A helical minibinder against an acyl carrier protein

The starting design was a 91-residue minibinder that sat with its first and fourth helices against a mostly helical face of its target, an acyl carrier protein from Actinomycetes.

Target sequence: MLSGQGNAAVTEGKRDRVREIVLELAELDDGALDETSRFVEDCGIDSMTLVEIVAAVEREYALVFEEDQIRRMVNLAALREVFAEALARR

Starting design: SDDDRRREKRRRVQRVFRAILRALRRNKDADDEDEIEEVIEEAGGIPKPNSREIVQAVKQFRRIANDTTDFPSLWRDVKELRKVLEEAIPD

Folding the sequences together gives this model.
Amino acid sequence: MLSGQGNAAVTEGKRDRVREIVLELAELDDGALDETSRFVEDCGIDSMTLVEIVAAVEREYALVFEEDQIRRMVNLAALREVFAEALARR
Amino acid sequence: SDDDRRREKRRRVQRVFRAILRALRRNKDADDEDEIEEVIEEAGGIPKPNSREIVQAVKQFRRIANDTTDFPSLWRDVKELRKVLEEAIPD
């Protein structure tokens, strides 16, 4: 099995891309999005924008998120965790 | 071949689906049937005859989304929209 170095670098790039998708679609400045601020309550991102964000991630990476994963997507850290879980199952 | 047609239809459905979501984001207070039809035609490259069924599904989804602020509930409705698109978009 390959060491974690190669996989960590690829996963980090995808985590960065996920953050960029959120910033772009939510129209947030780079400094306005940290890992623990809640998308709706703290960042003011509406539910339709979240739908678009998640659909964009699903399309770009050919993923299918389950309902329990969707319920967990309350902030960037949780989105990244769910994203990593979906990638591993792909 | 039939496999090539199915693959192309899936790509078209996904393209139309994404375009509809972006249009709904931009036009969250408007129920503009002509704009939705234009988005479907441009994104899908399809003739108009099947777009009415899709437009009705989008209008229904928009009405639910305006009444619902809960993201997980909206996501459940997204699956239904995707299903309508798969049935209504021609090969």

From the binder's fourth helix, Phe71 and Trp75 covered a hydrophobic patch around target Val51, Val54 and Ile70, while binder Arg76 paired with target Glu67. From the first helix, Arg18 and Arg22 formed salt bridges with target Glu52. Binder Leu24 and Phe61 rested against target Met48.

All structures and binding effects here are computed estimates that only experiments could confirm. Mutations were always in the binder, and each new design was compared with the best so far, the working design.

1. Given Arg25Tyr, the binder was predicted to bind about as well as before. Its Arg25, in the first helix, had hydrogen-bonded to the backbone of target Leu25. The tyrosine version could not be placed reliably, so whether the ring replaced that bond stayed unknown. The starting design remained the working design.

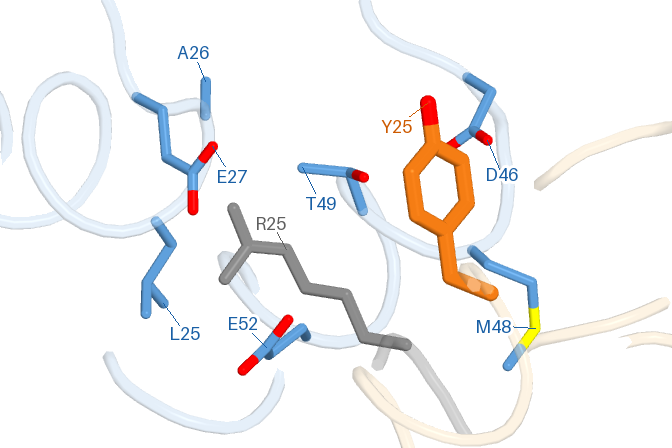
Arg25Tyr, with the old side chain in gray, the new one in orange, and target residues including Leu25, Met48 and Glu52 in blue. In every panel, a dashed line is a polar contact in that particular model; the description keeps to bonds found in a majority of the models.

2. Here was the story with Lys28Arg: modelled binding stayed about the same. The lysine, in a binder loop, had only grazed target Asp46, and arginine found no lasting partner. Exchanging one positive side chain for another at this fringe apparently mattered little.

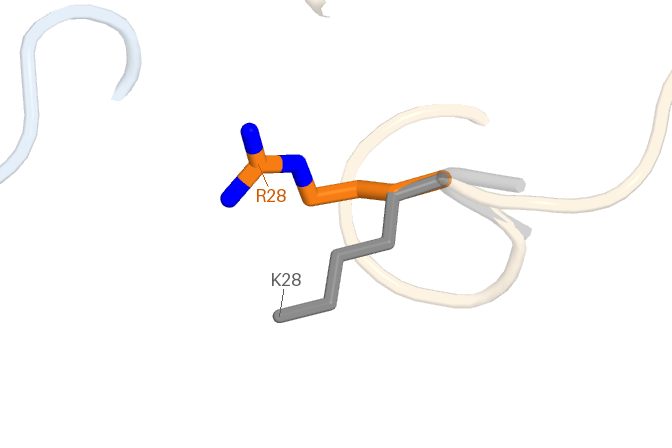
Lys28Arg, with the old binder laid onto the new pose and no target residue near enough to draw.

3. Predicted binding strength for Leu21Phe seemed level with the working design. The leucine, in the first helix, had made only glancing contact with target Glu52. Phenylalanine offered more hydrophobic surface, but there was no dependable pose to show where it went, and leucine stayed.

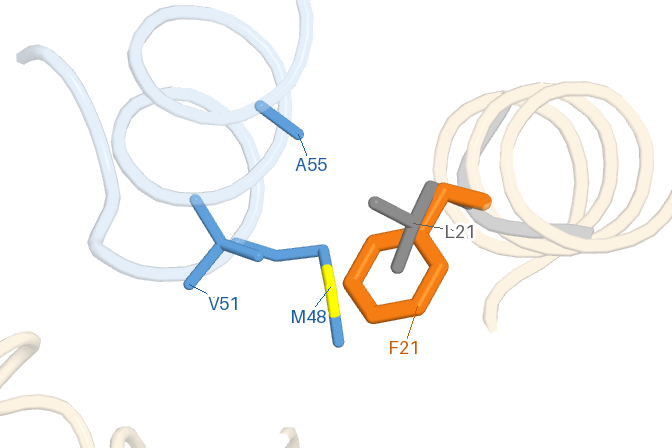
Leu21Phe laid onto the earlier pose, beside target Met48, Val51 and Ala55.

4. With Arg22Gln/Arg25Trp/Thr69Val/Arg76Val, the binder was expected to bind worse. The original residues had supplied salt bridges to target Glu52 and Glu67 and hydrogen bonds to target Leu25 and Ser47. Removing so much polar character at once may have cost the binder its alignment, though the new arrangement was uncertain and no single mutation could be blamed.

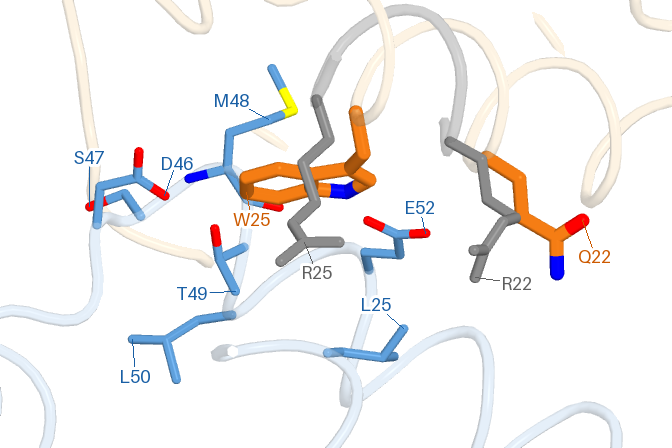
Arg25Trp and Arg22Gln laid onto the earlier pose, near target Leu25, Met48, Thr49 and Glu52.

5. For Arg25Ala/Lys28Ile/Leu74Thr/Trp75Met, the prediction was this: weaker binding. Binder Trp75 had spread across target Val51, Val54, Ala55, Glu58 and Ile70, with its neighbor Leu74 against target Ser47. Trading that broad ring for a slender methionine was a plausible cause, but the other mutations and an unsettled pose left it unproven. The set was dropped.

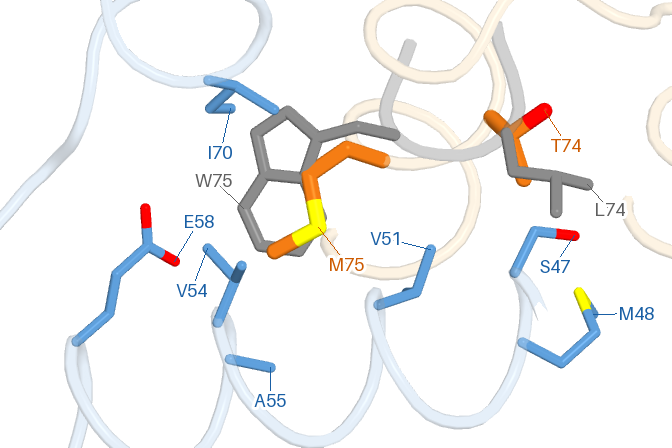
Trp75Met and Leu74Thr, with target Ser47, Val51, Val54 and Ile70.

6. Computed affinity for Leu74Ala looked much like that of the working design. Leucine had leaned on target Ser47, whereas alanine only brushed Ser47 and Val51. Elsewhere, binder Phe17 met target Ala55 and binder Ala65 met target Met48, perhaps offsetting the loss. Bulk at position 74 appeared dispensable, though trimming it earned nothing.

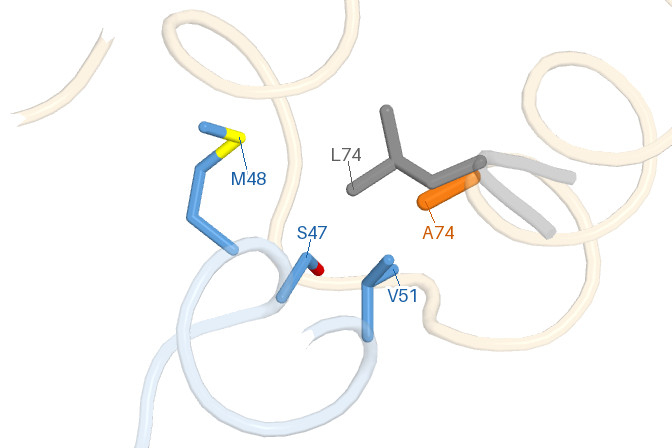
Leu74Ala beside target Ser47, Met48 and Val51.

7. When the binder was given Trp75Tyr, its predicted binding hardly changed. Tyrosine still covered target Val51, Val54, Glu58 and Ile70, giving up Ala55 but adding a hydrogen bond to Glu58. Binder Asp70 also gained a salt bridge with target Arg71. Another aromatic ring could apparently do this job, but without an advantage it was not kept.

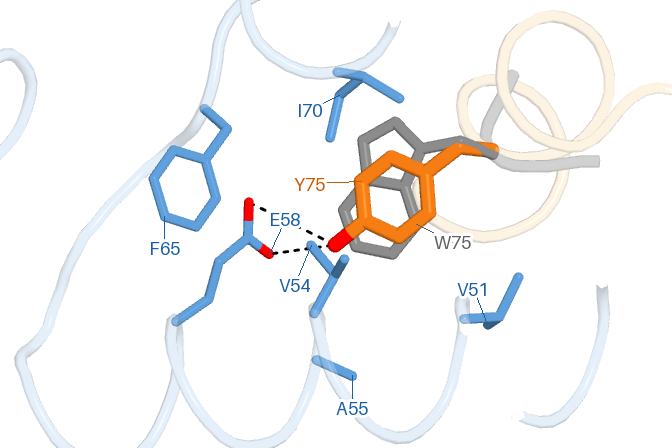
Trp75Tyr among target Val51, Val54, Glu58 and Ile70.

8. So here was the deal with Pro72Phe: it was modelled to bind about the same. Proline, near the start of the fourth helix, had lain against target Ile70 and Arg71. The phenylalanine's placement was too uncertain for contacts to explain the tie.

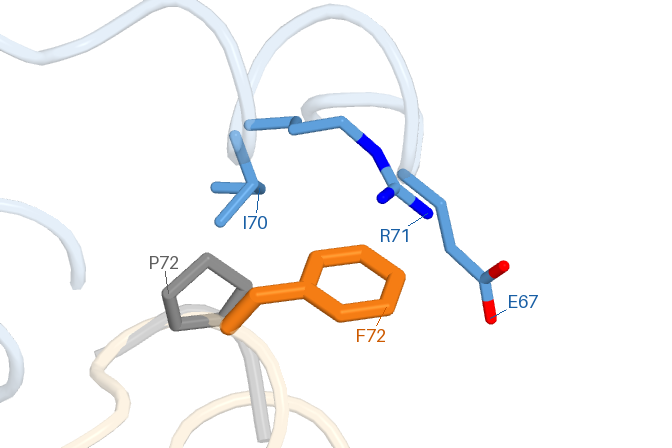
Pro72Phe near target Glu67, Ile70 and Arg71.

9. Binding strength for Leu21Lys seemed, by prediction, on a par with the working design. A lysine might in principle have paired with target Glu52, which the leucine had scarcely reached, but no trustworthy pose showed such a bridge. The starting sequence still stood.

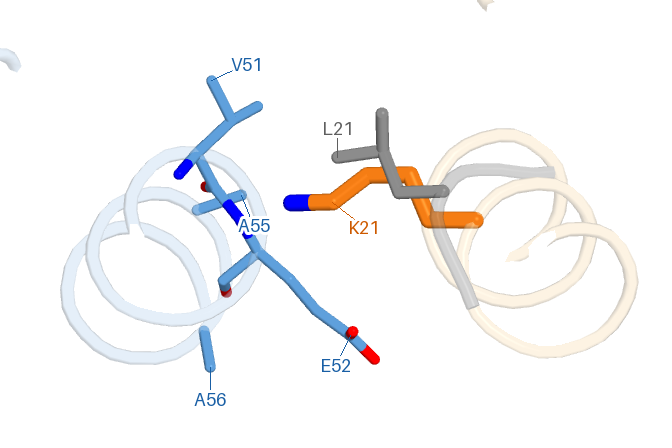
Leu21Lys laid onto the earlier pose, with target Val51, Glu52, Ala55 and Ala56.

10. Given Leu21Val, the binder was predicted to bind far better. Where leucine had skimmed target Glu52, valine nestled against Met48, Val51 and Glu52. Binder Phe17 also gained contact with target Val51 and Ala55, and binder Arg18 lay along target Glu52. Since leucine, phenylalanine and lysine are all longer, a reasonable inference was that compact valine let the first helix settle closer. This became the working design.

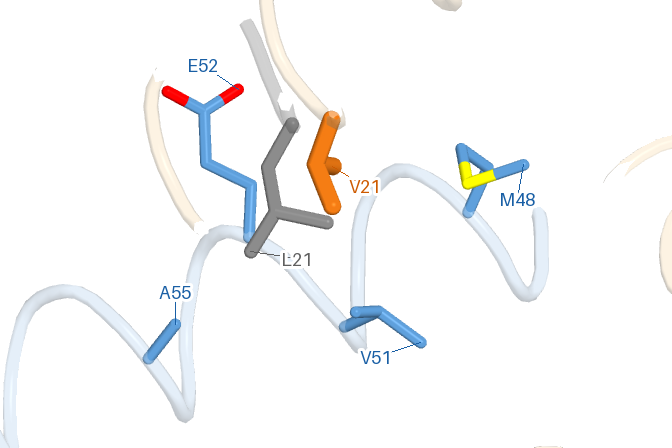
Leu21Val with target Met48, Val51, Glu52 and Ala55.

11. Here was the story with Gln14Met/Phe61Trp/Phe71Ala/Leu74Arg: computed binding was far worse. Binder Gln14 had touched target Arg59, and binder Phe61 target Met48. In the fourth helix, Phe71 had covered target Leu50, Val51, Val54 and Ile70, and Leu74 had met target Ser47 and Val51. No reliable pose emerged. Stripping a ring from the hydrophobic patch while putting a charge beside it may have hurt, but the effects could not be separated.

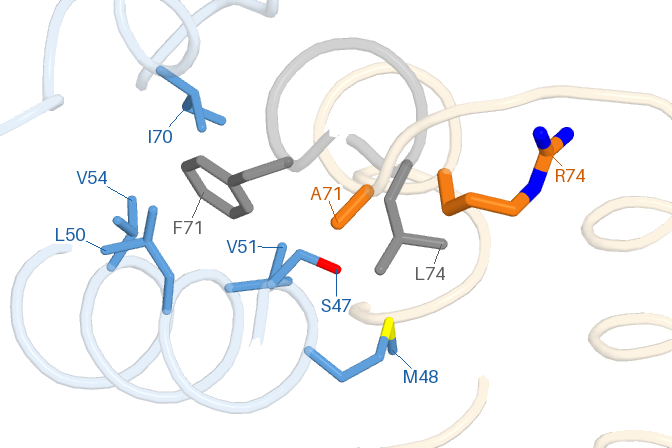
Phe71Ala and Leu74Arg, with target Ser47, Leu50, Val51, Val54 and Ile70.

12. Predicted affinity for Arg18Phe/Val39Ile/Pro72Ile/Lys79Gln seemed level with the working design. Binder Phe18 lay over target Ala55, Ala56 and Arg59, but the salt bridges from binder positions 18 and 22 to target Glu52 disappeared. Binder Ile72 reached target Ile70 as well as Arg71, while the new Ile39 and Gln79 held no stable contact. Added packing may have balanced lost charge pairing, and the set was not kept.

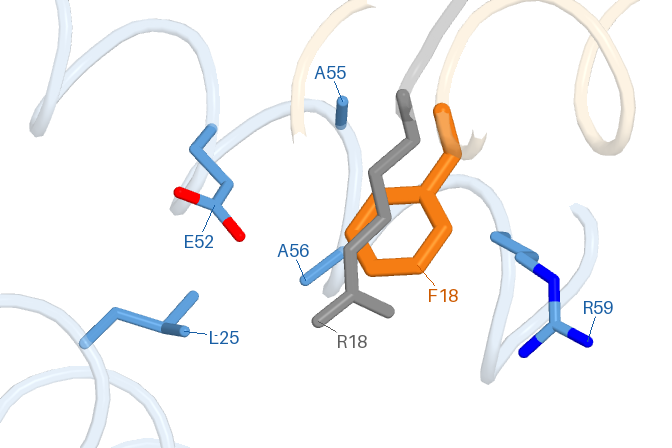
Arg18Phe with target Glu52, Ala55, Ala56 and Arg59.

13. With Arg11Leu/Gln14Tyr/Arg22Ala/Leu74Trp, the binder was expected to bind far worse. Its Leu11 and Tyr14 both met target Arg59, and its Trp74 stayed on target Ser47 and Val51. However, alanine at position 22 gave up the salt bridge to target Glu52, binder Val21 left target Val51, and binder Arg25 traded its bond to target Leu25 for a bridge to Asp46. Together, the mutations may have unseated the first helix.

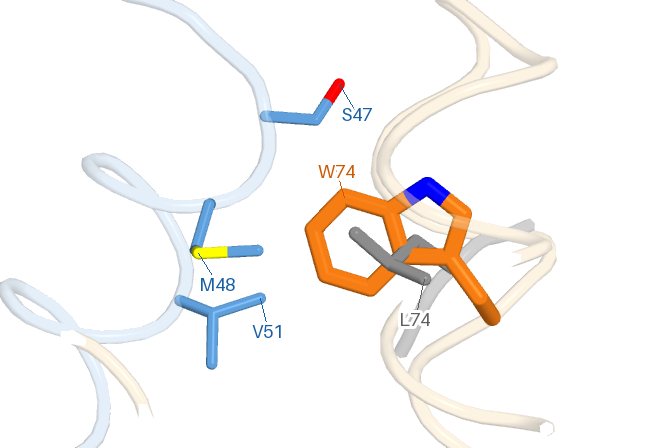
Leu74Trp beside target Ser47, Met48 and Val51.

14. For Arg18Tyr, the prediction was this: better binding. Arginine had bridged to target Glu52 and touched Ala56. Tyrosine hydrogen-bonded to Glu52 and also spread over target Ala55, Ala56 and Arg59, although binder Arg22 now lay against Glu52 without its salt bridge. Small alanines leave room for a flat ring, and tyrosine's hydroxyl probably suited their charged surroundings. The mutation joined Leu21Val in the working design.

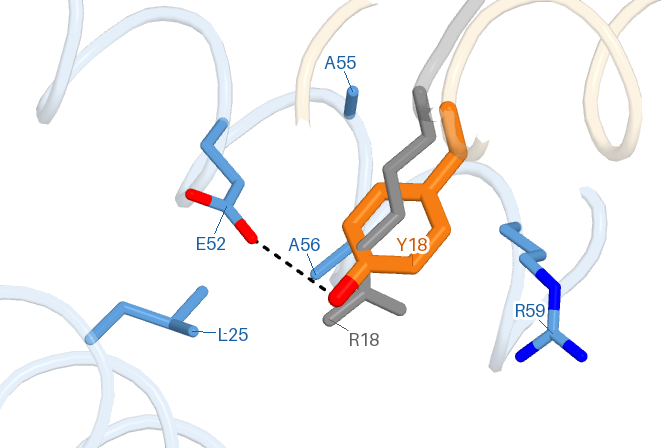
Arg18Tyr with target Glu52, Ala55, Ala56 and Arg59.

15. Modelled binding strength for Gln14Leu/Arg25Leu/Pro72Ile/Trp75Asp came out far below the working design. Leucines could not reproduce the side-chain bonds from binder Gln14 to the backbone of target Leu63, or from binder Arg25 to target Thr49 and Glu52. Aspartate replaced the ring over the hydrophobic patch with a short acid, where target Glu58 might repel it. These remained suspicions, since the mutations came together and the pose was unresolved.

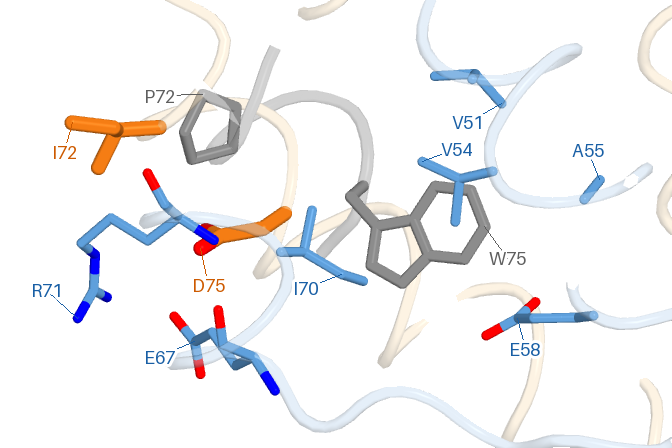
Trp75Asp and Pro72Ile, with target Val51, Val54, Glu58, Ile70 and Arg71.

16. When the binder was given Thr69Asn, it was predicted to bind no differently. This loop residue hydrogen-bonded to target Ser47 through its backbone both before and after, which may explain the tolerance. Among other shifts, binder Lys79 gained a salt bridge to target Glu67, and binder Tyr18 lost its hydrogen bond to target Glu52. Threonine stayed.

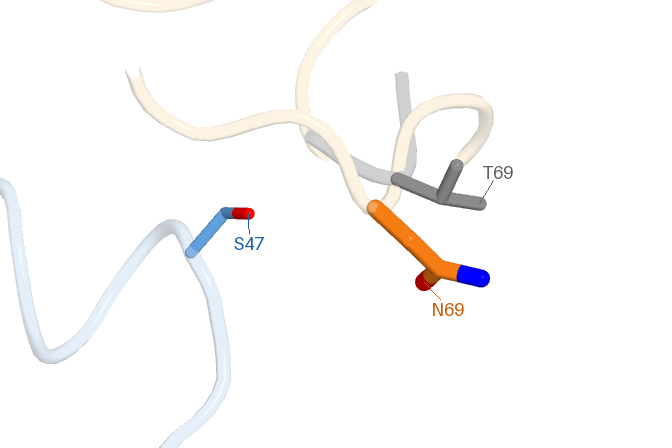
Thr69Asn beside target Ser47.

17. So here was the deal with Arg6Gln/Ala19Glu/Phe71Leu/Arg76Glu: it was computed to bind better. Binder positions 6 and 19 had no lasting target contact before or after. Leu71 held on to target Leu50, Val51 and Ile70 but lost Ser47, Val54 and Met73. Glu76 removed a repulsion with target Arg71, yet turned the salt bridge with target Glu67 into a meeting of like charges. Elsewhere, binder Arg22 regained its bridge to target Glu52, and binder Phe17 returned to target Val51. These mixed contacts did not clearly explain the gain, and all four mutations were carried forward together.

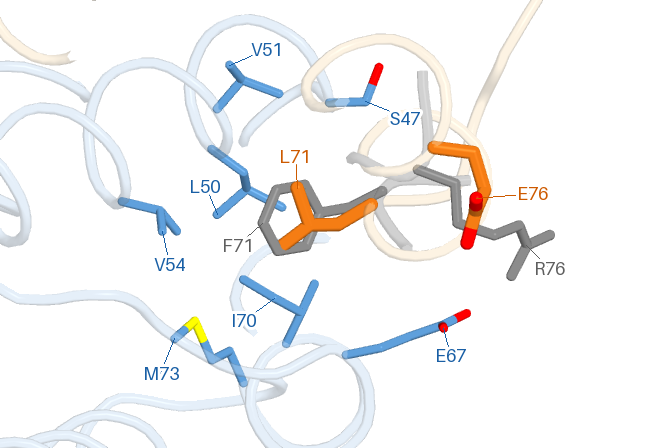
Phe71Leu and Arg76Glu, with target Leu50, Val51, Glu67 and Ile70.

18. Predicted binding strength for Asp29Gly seemed level with the working design. Neither residue engaged the target steadily from this binder loop. The salt bridge from binder Arg22 to target Glu52 dropped away at no evident cost, and aspartate was retained.

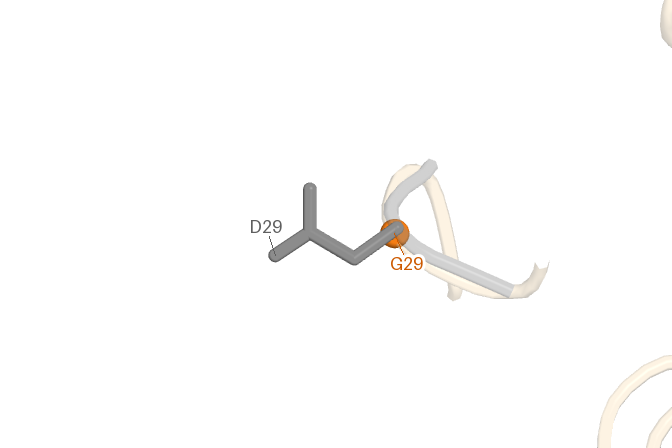
Asp29Gly, with no target residue near enough to draw.

The best design overall was design 17, which carried Arg6Gln/Arg18Tyr/Ala19Glu/Leu21Val/Phe71Leu/Arg76Glu. It was predicted to bind far better than the start, with a confidently modelled interface.

Final design: SDDDRQREKRRRVQRVFYEIVRALRRNKDADDEDEIEEVIEEAGGIPKPNSREIVQAVKQFRRIANDTTDLPSLWEDVKELRKVLEEAIPD

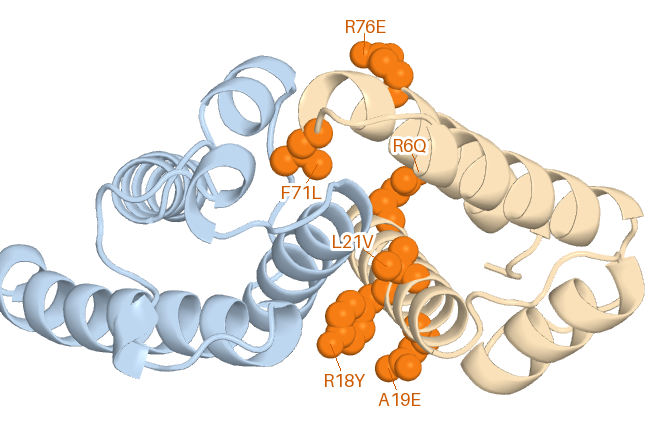
The whole final complex, with the target in pale blue, the binder in pale orange and the side chains that differ from the start as orange spheres.

What, then, did this target want? In the binder's first helix, the predictions favored a compact valine at position 21, against target Val51 and Glu52, and a tyrosine at 18, over target Ala55, Ala56 and Arg59. Each gain was isolated by a single mutation. Around them, binder Phe17 added hydrophobic contact, and binder Arg22 and Arg25 met the negative charge of target Glu52.

In the fourth helix, the predictions favored hydrophobic cover for the patch around target Val51 and Ile70: leucine or phenylalanine at binder position 71, tryptophan or tyrosine at 75, and leucine or alanine at 74. At the rim, binder Lys79 and Arg82 paired with target Glu67 and Glu58.

The warnings were less certain, since all came from combined mutations. Predicted binding fell in designs that removed the ring at binder position 75, cut 71 down to alanine, put arginine or tryptophan at 74, or gave up arginine at 22. Overall, the predictions favored side chains sized to fit the hydrophobic center, with polar partners around its edge.